The target is a protein-tyrosine-phosphatase from the PVC group.

Target sequence: MKRTIVFVCTGNICRSPMAEYLFRAHIASQSDIRVCSAGVMTGYGQPASRYAVKAMNELGVDMNAHRSQPVTQELVDAAELLVVMTEGHRDVLLSRYPQAASRVALLKSFDTQARDVDVLDPIGLSLDVYRHVRDEIAAALWGLDLQLQENKPEEEK

Starting minibinder: QIEILELKEPANFVMVKVKAGGREGLVLIPKSVIRKYAPDDASDEEWKRVAAELAKRRVRRRLRRRR

Predicted structure:
């Protein structure tokens, strides 16, 4: 059975889809990991924002196929880990799904060099802000990958 | 074997594009991790060589765990 990791932000058009596509492309995750993203305040079917697409194209990561989706009970139930972009996202998620508390983590908690906990919302801001946000997300994914490998049952052997 | 296809250096990490077992992927390595293995005065070639080797080690570990 695949281990499901869900990245969560507000609209699922900027931060969480960039995290999803970077992590899926990050081959350090094994093929037994399913990567998704969702939003706490969004509907279905919206594409990623133009600047998110541009910022990701600079790394050769094509996210044009992305379509937004809301966080649902089905996603929460499937998720081994829900990785949120901000403390505000964590608070909203846990108010709606309190039983998921042990499975929710802040993205930047996986970056040992991070000095703050929240990923800035780039919506409505410049391409340079999107690049900064992309880079903060990317830096945390190494630690997330290491954490997932430490939690694998075969590591005990 | 593991082939290095491309290497790019955004502000705080190195992206290494690799090919292994017929599949392409990205390894995203924080520059702080690379600094643990490369001296501060490393040439650009030494720096990139360390990044490529870290990427290969990560891919090898992942392939071993699949088996």
């Amino acid at each position: 059975m695949k281990r499901t990791i869900v990245f969560v932000c507000t609209g699922n058009i900027c931060r969480s889809p960039m995290a999803e596509y970077l992590f899926r492309a990050h081959i350090a995750s094994q093929s037994d990991i399913r990567v998704c993203s969702a939003g706490v305040m969004t509907g279905y079917g919206q594409p990623a924002s133009r600047y998110a697409v541009k910022a990701m194209n600079e790394l050769g990561v094509d996210m044009n196929a992305h379509r937004s989706q809301p966080v649902t009970q089905e996603l929460v139930d499937a998720a081994e880990l829900l990785v949120v972009m901000t403390e505000g996202h964590r608070d909203v998620l846990l108010s709606r799904y309190p039983q998921a508390a042990s499975r929710v983590a802040l993205l930047k908690s996986f970056d040992t060099q991070a000095r703050d906990v929240d990923v800035l919302d780039p919506i409505g801001l410049s391409l340079d802000v999107y690049r900064h946000v992309r880079d903060e997300i990317a830096a945390a994914l190494w630690g997330l990958d290491l954490q997932l490998q430490e939690n694998k049952p075969e590591e005990e052997k | 074997q593991i082939e290095i296809l491309e290497l790019k250096e955004p502000a705080n990490f190195v992206m290494v594009k690799v090919k292994a077992g017929g599949r392409e992927g990205l390894v995203l390595i924080p520059k702080s991790v690379i600094r643990k293995y490369a001296p501060d005065d490393a040439s650009d070639e030494e720096w990139k060589r360390v990044a490529a080797e870290l990427a290969k080690r990560r891919v090898r570990r992942r392939l071993r765990r699949r088996r």

All structures here, and all verdicts on binding, come from computation rather than measurement.

The first variant changes the binder's I to A at position 29 and R to D at position 66, and predicted affinity falls. I29, in strand 3, lies against the target's W142, while R66, in helix 2, only grazes target Q30 and S31. The variant cannot be docked with confidence, so its new contacts are unknown. Alanine would cover less of the tryptophan, but the charge reversal could also be responsible.

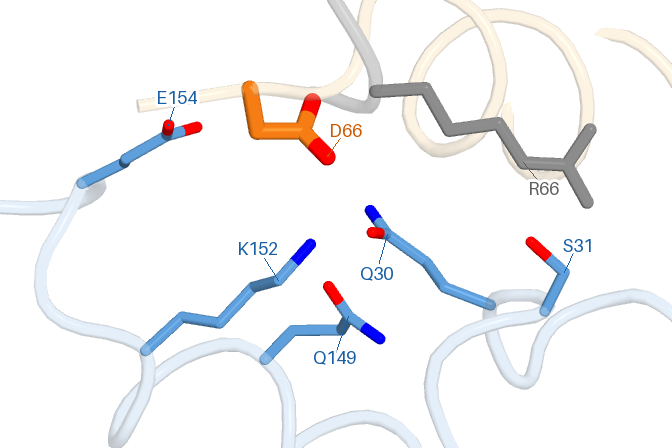
R to D at position 66, with the variant laid onto the earlier pose near target Q30, S31 and K152; the old side chain is gray, the new one orange and target residues blue. These views use one predicted model apiece and draw its polar contacts as dashes; the text follows the consensus of the predictions, so the two can differ.

Mutating K to R at position 8 and M to R at position 15 makes the modelled interface deteriorate sharply. In the starting design, strand 1's K8 hydrogen-bonds to the backbone of target E58, and strand 2's M15 rests on target L59. No reliable pose emerges with the arginines. A charged group is a poor partner for leucine, which makes position 15 a plausible culprit.

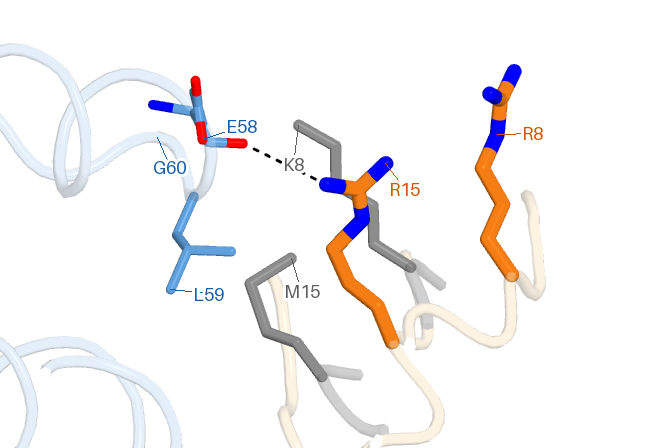
M to R at position 15 and K to R at position 8, beside target E58, L59 and G60.

With L to I at position 26 and R to M at position 66, predicted affinity rises. In strand 3, isoleucine keeps both the leucine's backbone hydrogen bond to target A25 and its packing there. M66 settles against target Q30, and binder V27 gains contact with target W142, though binder R65 stops packing against target E155. The β-branched isoleucine may steady the strand, but either mutation could supply the gain. This variant becomes the incumbent.

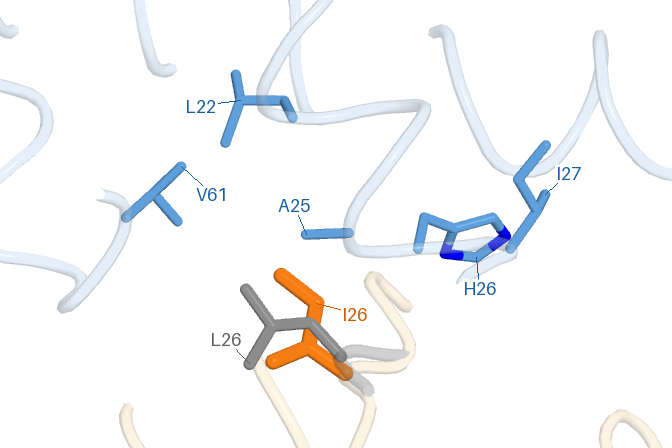
L to I at position 26, among target L22, A25, H26 and I27.

Next come E to D at position 24 and R to K at position 67, which leave predicted affinity essentially unchanged. Strand 3's E24 only brushes target A28, and aspartate makes no lasting contact. Neither residue at the binder's C-terminus engages the target. Little is at stake in such charge-preserving swaps, and the incumbent stays.

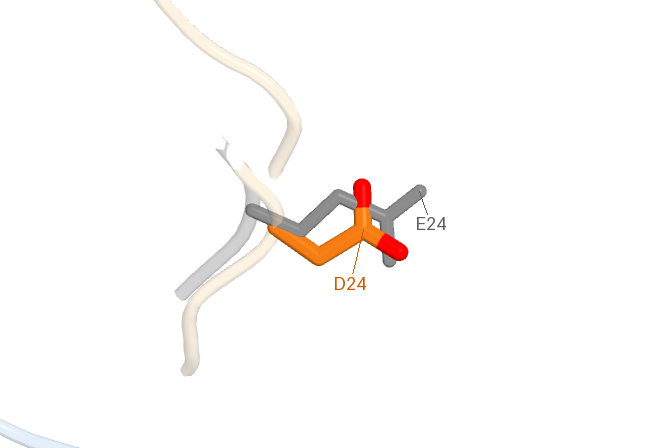
E to D at position 24, with no target residue close enough to draw.

The mutations F to L at position 13 and R to S at position 58 decrease predicted affinity. In strand 2, leucine keeps the phenylalanine's contacts with target D135 and A138 but misses L59. In helix 2, R58 lies along target W142, D145 and L146 and forms a salt bridge with D145; serine, short and neutral, retains only W142. Binder K8 and I26 also lose their hydrogen bonds and M15 leaves target L59, suggesting a general loosening.

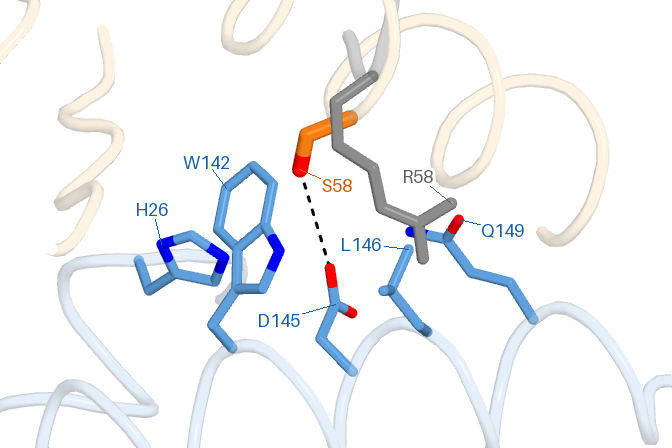
R to S at position 58, facing target W142, D145 and L146.

A variant combining P to L at position 10, F to V at position 13 and M to Q at position 66 improves the modelled interface greatly. The loop proline hardly reaches target L59 and D135, whereas leucine packs against both. V13 gives up those two residues and sits on target A138 and A139. Q66 only skims target S29 and Q30, and binder R65 loses a hydrogen bond to the backbone of target Q149. My reading is that L10 and V13 share out the surface better than one large ring covered it, though neither is tested alone. All three mutations pass into the new incumbent.

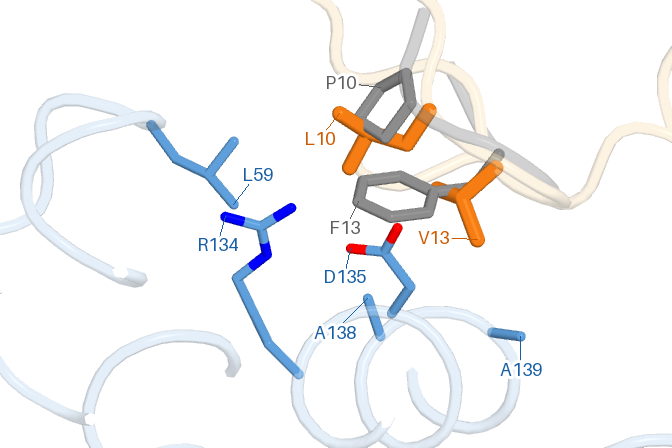
F to V at position 13 and P to L at position 10, against target L59, D135, A138 and A139.

Changing P to I at position 30 and L to T at position 63 sends predicted affinity steeply down, and no dependable pose remains. P30 ends strand 3 against target W142, while L63, in helix 2, scarcely meets target Q30. Proline both stacks well on aromatic rings and restrains the backbone, so its removal seems the likelier cause.

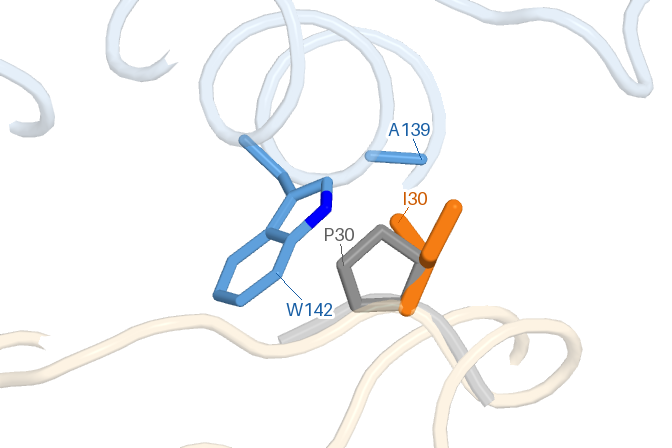
P to I at position 30, next to target A139 and W142.

After I to H at position 29 and V to M at position 33, the modelled interface deteriorates markedly. Both sites, the second in helix 1, touch target W142 before and after. The losses lie elsewhere: binder L10 leaves target D135 and binder L28 stops packing on target H26, although binder P30 picks up target A139. A polar ring and a longer chain around the tryptophan may disturb how the binder seats.

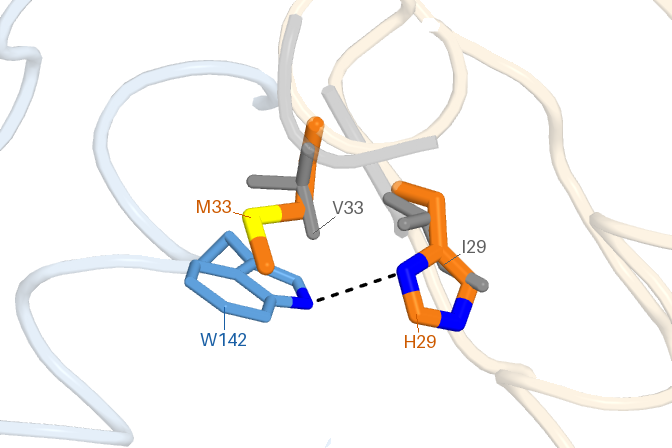
I to H at position 29 and V to M at position 33, around target W142.

The next variant carries V to I at position 13, R to K at position 23 and I to W at position 26, and predicted affinity falls a long way. The pose shifts, with I13 on target L59 and D135 instead of A138 and A139. W26 loses the pairing with target A25 and makes a backbone hydrogen bond to target H26; position 23, in strand 3, stays out of contact. Binder N12 and M15 find new contacts, but K8 and L10 lose theirs. Extra bulk at 13, 26 or both probably pushes the binder out of register.

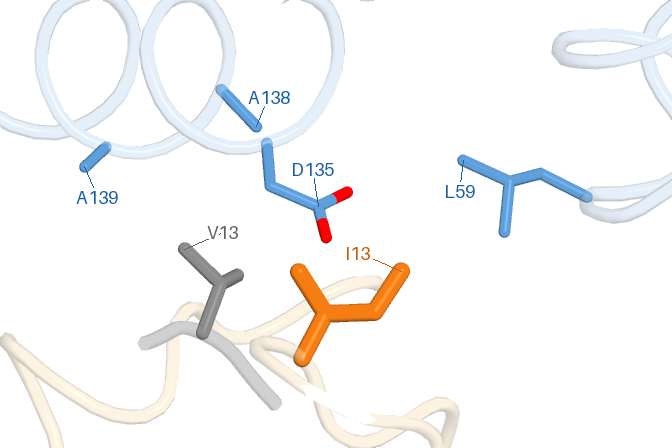
V to I at position 13, near target L59, D135, A138 and A139.

Introducing L to F at position 10, E to K at position 24 and R to Q at position 58 decreases predicted affinity substantially. F10 keeps target L59 but trades D135 for E58, and K24 only grazes target A28. Q58 touches target W142 and replaces the salt bridge to D145 with a neutral hydrogen bond. Binder K8 loses its hydrogen bond and V13 lifts off both target alanines, so the larger ring may be displacing its neighbours.

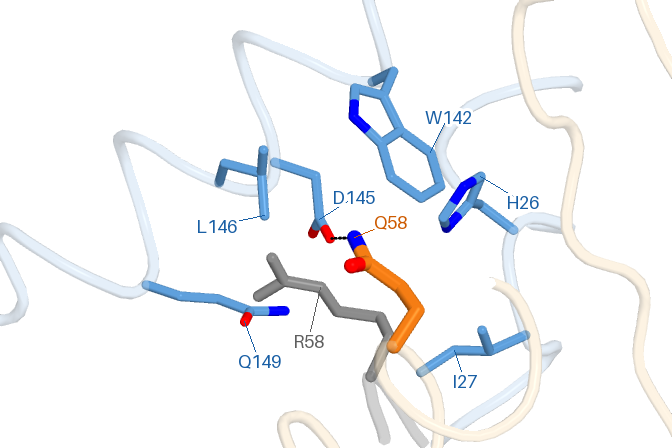
R to Q at position 58, with target W142, D145 and L146.

With S to E at position 32, L to F at position 54 and Q to H at position 66, the modelled interface deteriorates. Two helix 2 sites gain packing: F54 reaches target W142, and H66 meets target Q30 and D32. In helix 1, E32 keeps the serine's contact with target Q113 but brings a negative charge close to target D111. That repulsion may outweigh the added packing.

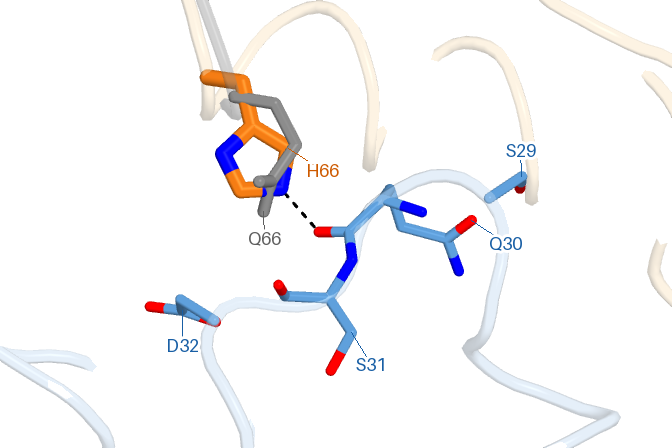
Q to H at position 66, beside target S29, Q30, S31 and D32.

Replacing L with H at position 10 and L with T at position 28 makes predicted affinity fall heavily, leaving no trustworthy pose. Strand 3's L28 normally nestles among target L22, H26 and A138, with a backbone hydrogen bond to H26, while L10 covers target L59 and D135. Making both leucines polar presumably strips away much of the hydrophobic contact.

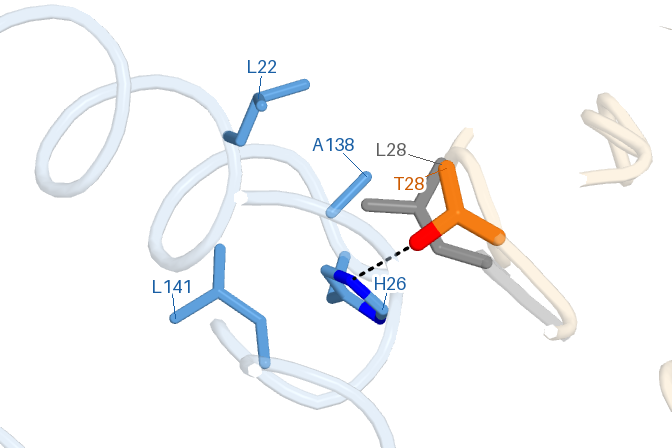
L to T at position 28, among target L22, H26, A138 and L141.

For N to R at position 12 and R to I at position 23, predicted affinity increases. The loop asparagine hardly touches target A139, but arginine lies along D135 and A139 and forms salt bridges with target D111 and E136. I23 adds a nonpolar contact with target A28, and binder R65 no longer sits close to the like-charged target K152. A long cation suits this acidic patch, though the isoleucine may contribute too. This variant takes over as the incumbent.

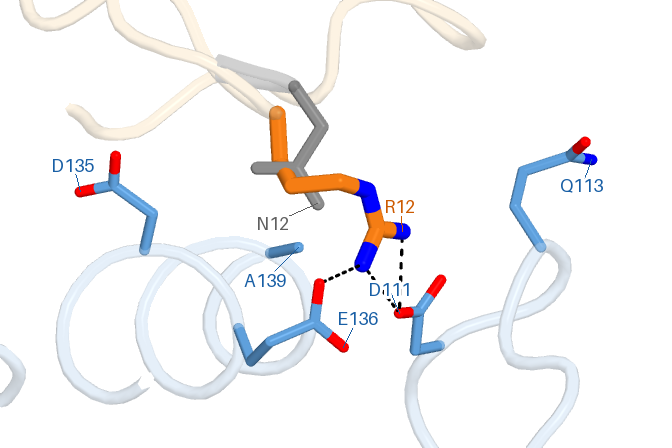
N to R at position 12, with target D111, D135, E136 and A139.

When L goes to F at position 28, K to A at position 56 and R to H at position 58, predicted affinity falls. F28 keeps the leucine's contacts and adds target L59, while position 56, in helix 2, stays clear of the target. H58 still touches target W142 but offers D145 a hydrogen bond in place of a salt bridge. Binder I26 gains a backbone bond to target H26, and binder R12 slips off target D135. The weaker charge pairing or a crowded pocket could explain the result.

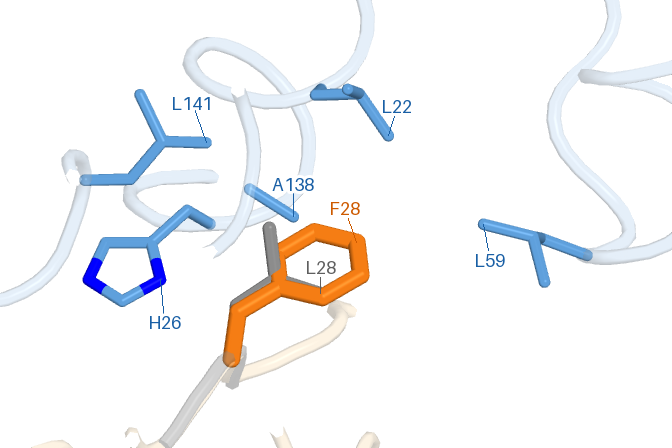
L to F at position 28, surrounded by target L22, H26, L59, A138 and L141.

Together, L to V at position 28, P to M at position 30 and R to Q at position 58 make the modelled interface deteriorate severely. No credible pose is found. The variant shortens the side chain facing target L22, removes the proline from target W142 and takes away a charge opposite target D145, and any of these could matter.

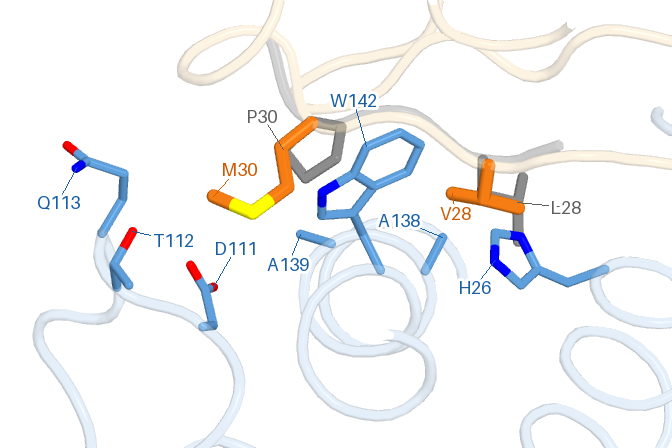
L to V at position 28 and P to M at position 30, laid onto the earlier pose near target H26, A138, A139 and W142.

Mutating V to L at position 14 and I to V at position 29 holds predicted affinity about level. Position 14, in strand 2, has no steady target contact either way, and V29 still meets target W142. Binder L28 gains target L141 while binder R12 loses target D135. A slightly smaller branched side chain seems acceptable at 29, but the incumbent is retained.

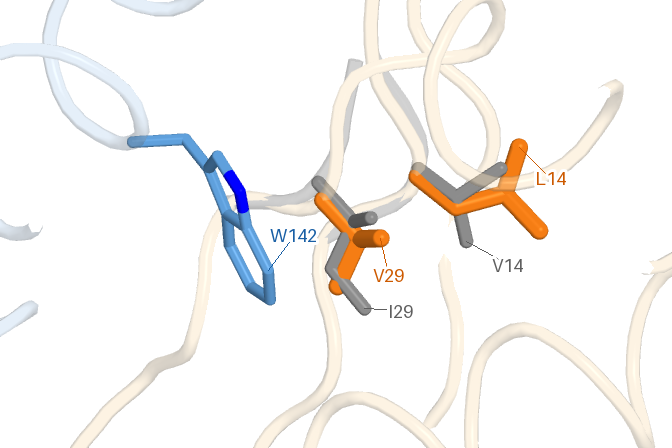
I to V at position 29 and V to L at position 14, with target W142.

The pair L to N at position 10 and P to W at position 30 brings a large decrease in predicted affinity, with no convincing pose. Asparagine is a poor substitute for leucine against target L59, and tryptophan may not fit where the compact proline meets target W142.

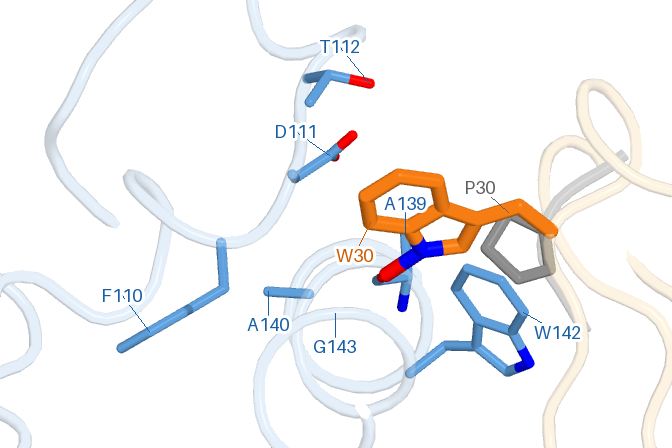
P to W at position 30, near target F110, D111, A139 and W142.

With I to H at position 26, L to K at position 28 and R to S at position 62, the modelled interface deteriorates drastically, and the binder cannot be reliably placed. In the incumbent, helix 2's R62 hydrogen-bonds to the backbone of target H26, lies against I27 and Q30, and forms a salt bridge with D145. Serine could hardly span these. I26 also loses its nonpolar face for target A25, and lysine would put a charge beside target L22.

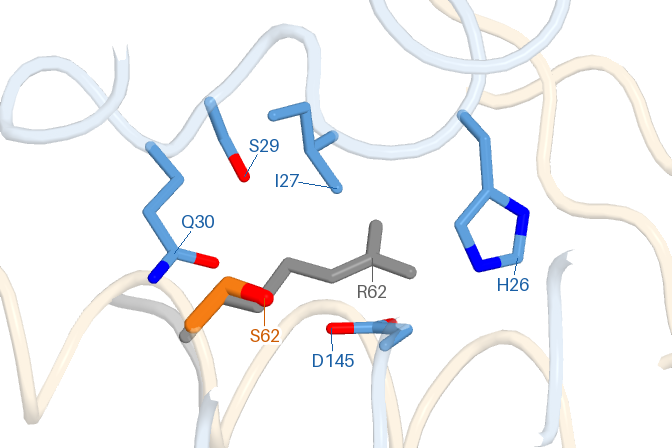
R to S at position 62, laid onto the earlier pose near target H26, I27, Q30 and D145.

Changing K to H at position 8, L to W at position 54 and R to K at position 58 makes predicted affinity fall sharply. H8 loses the hydrogen bond to the backbone of target E58. W54 packs against target W142, which the leucine only brushed, while binder V27 loses that contact. K58 keeps both W142 and the salt bridge to target D145, so the lost lysine at 8 or crowding at the tryptophan is the more likely explanation.

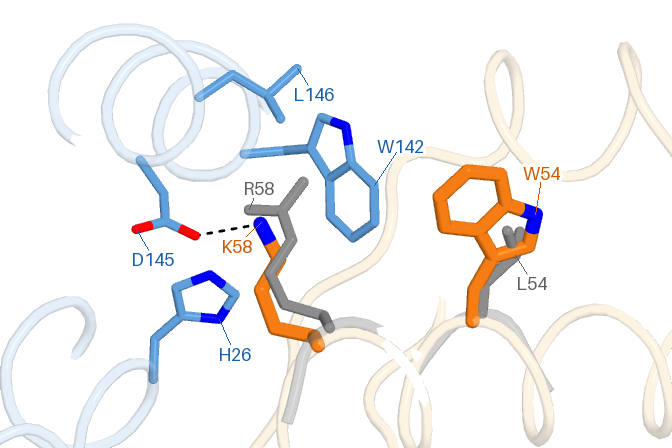
R to K at position 58 and L to W at position 54, beside target W142, D145 and L146.

The best design overall is the incumbent carrying L10, R12, V13, I23, I26 and Q66. Its modelled interface is confident and far better than the starting one.

Final sequence: QIEILELKELARVVMVKVKAGGIEGIVLIPKSVIRKYAPDDASDEEWKRVAAELAKRRVRRRLRRQR

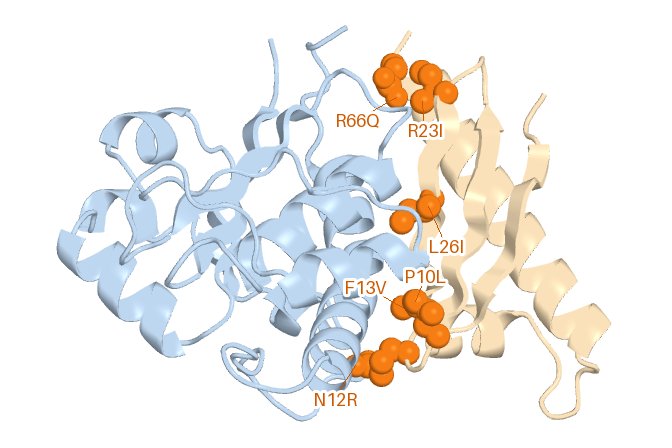
The final complex, with the target pale blue, the binder pale orange and side chains that differ from the start as orange spheres.

The predictions favor a binder that covers this target's helices with modestly sized nonpolar side chains, although every variant mixes mutations and so each preference is an inference. Leucine at 28 fits among target L22, H26 and A138, and isoleucine at 26 pairs with target A25. L10 and M15 cover target L59, V13 sits on target A138 and A139, and I23 meets target A28. Target W142 is best surrounded by V27, isoleucine or valine at 29, proline at 30 and V33.

Around that core, the models prefer long, positive side chains: R12 for target D111 and E136, R58 and R62 for target D145, and K8 for the backbone of target E58. They disfavor polar residues at 10, 26, 28 and 29, large aromatics at 10, 26, 28 and 54, an acid near target D111, and any of the tested replacements for P30. Conservative changes at 14, 24 and 67 appear to matter little.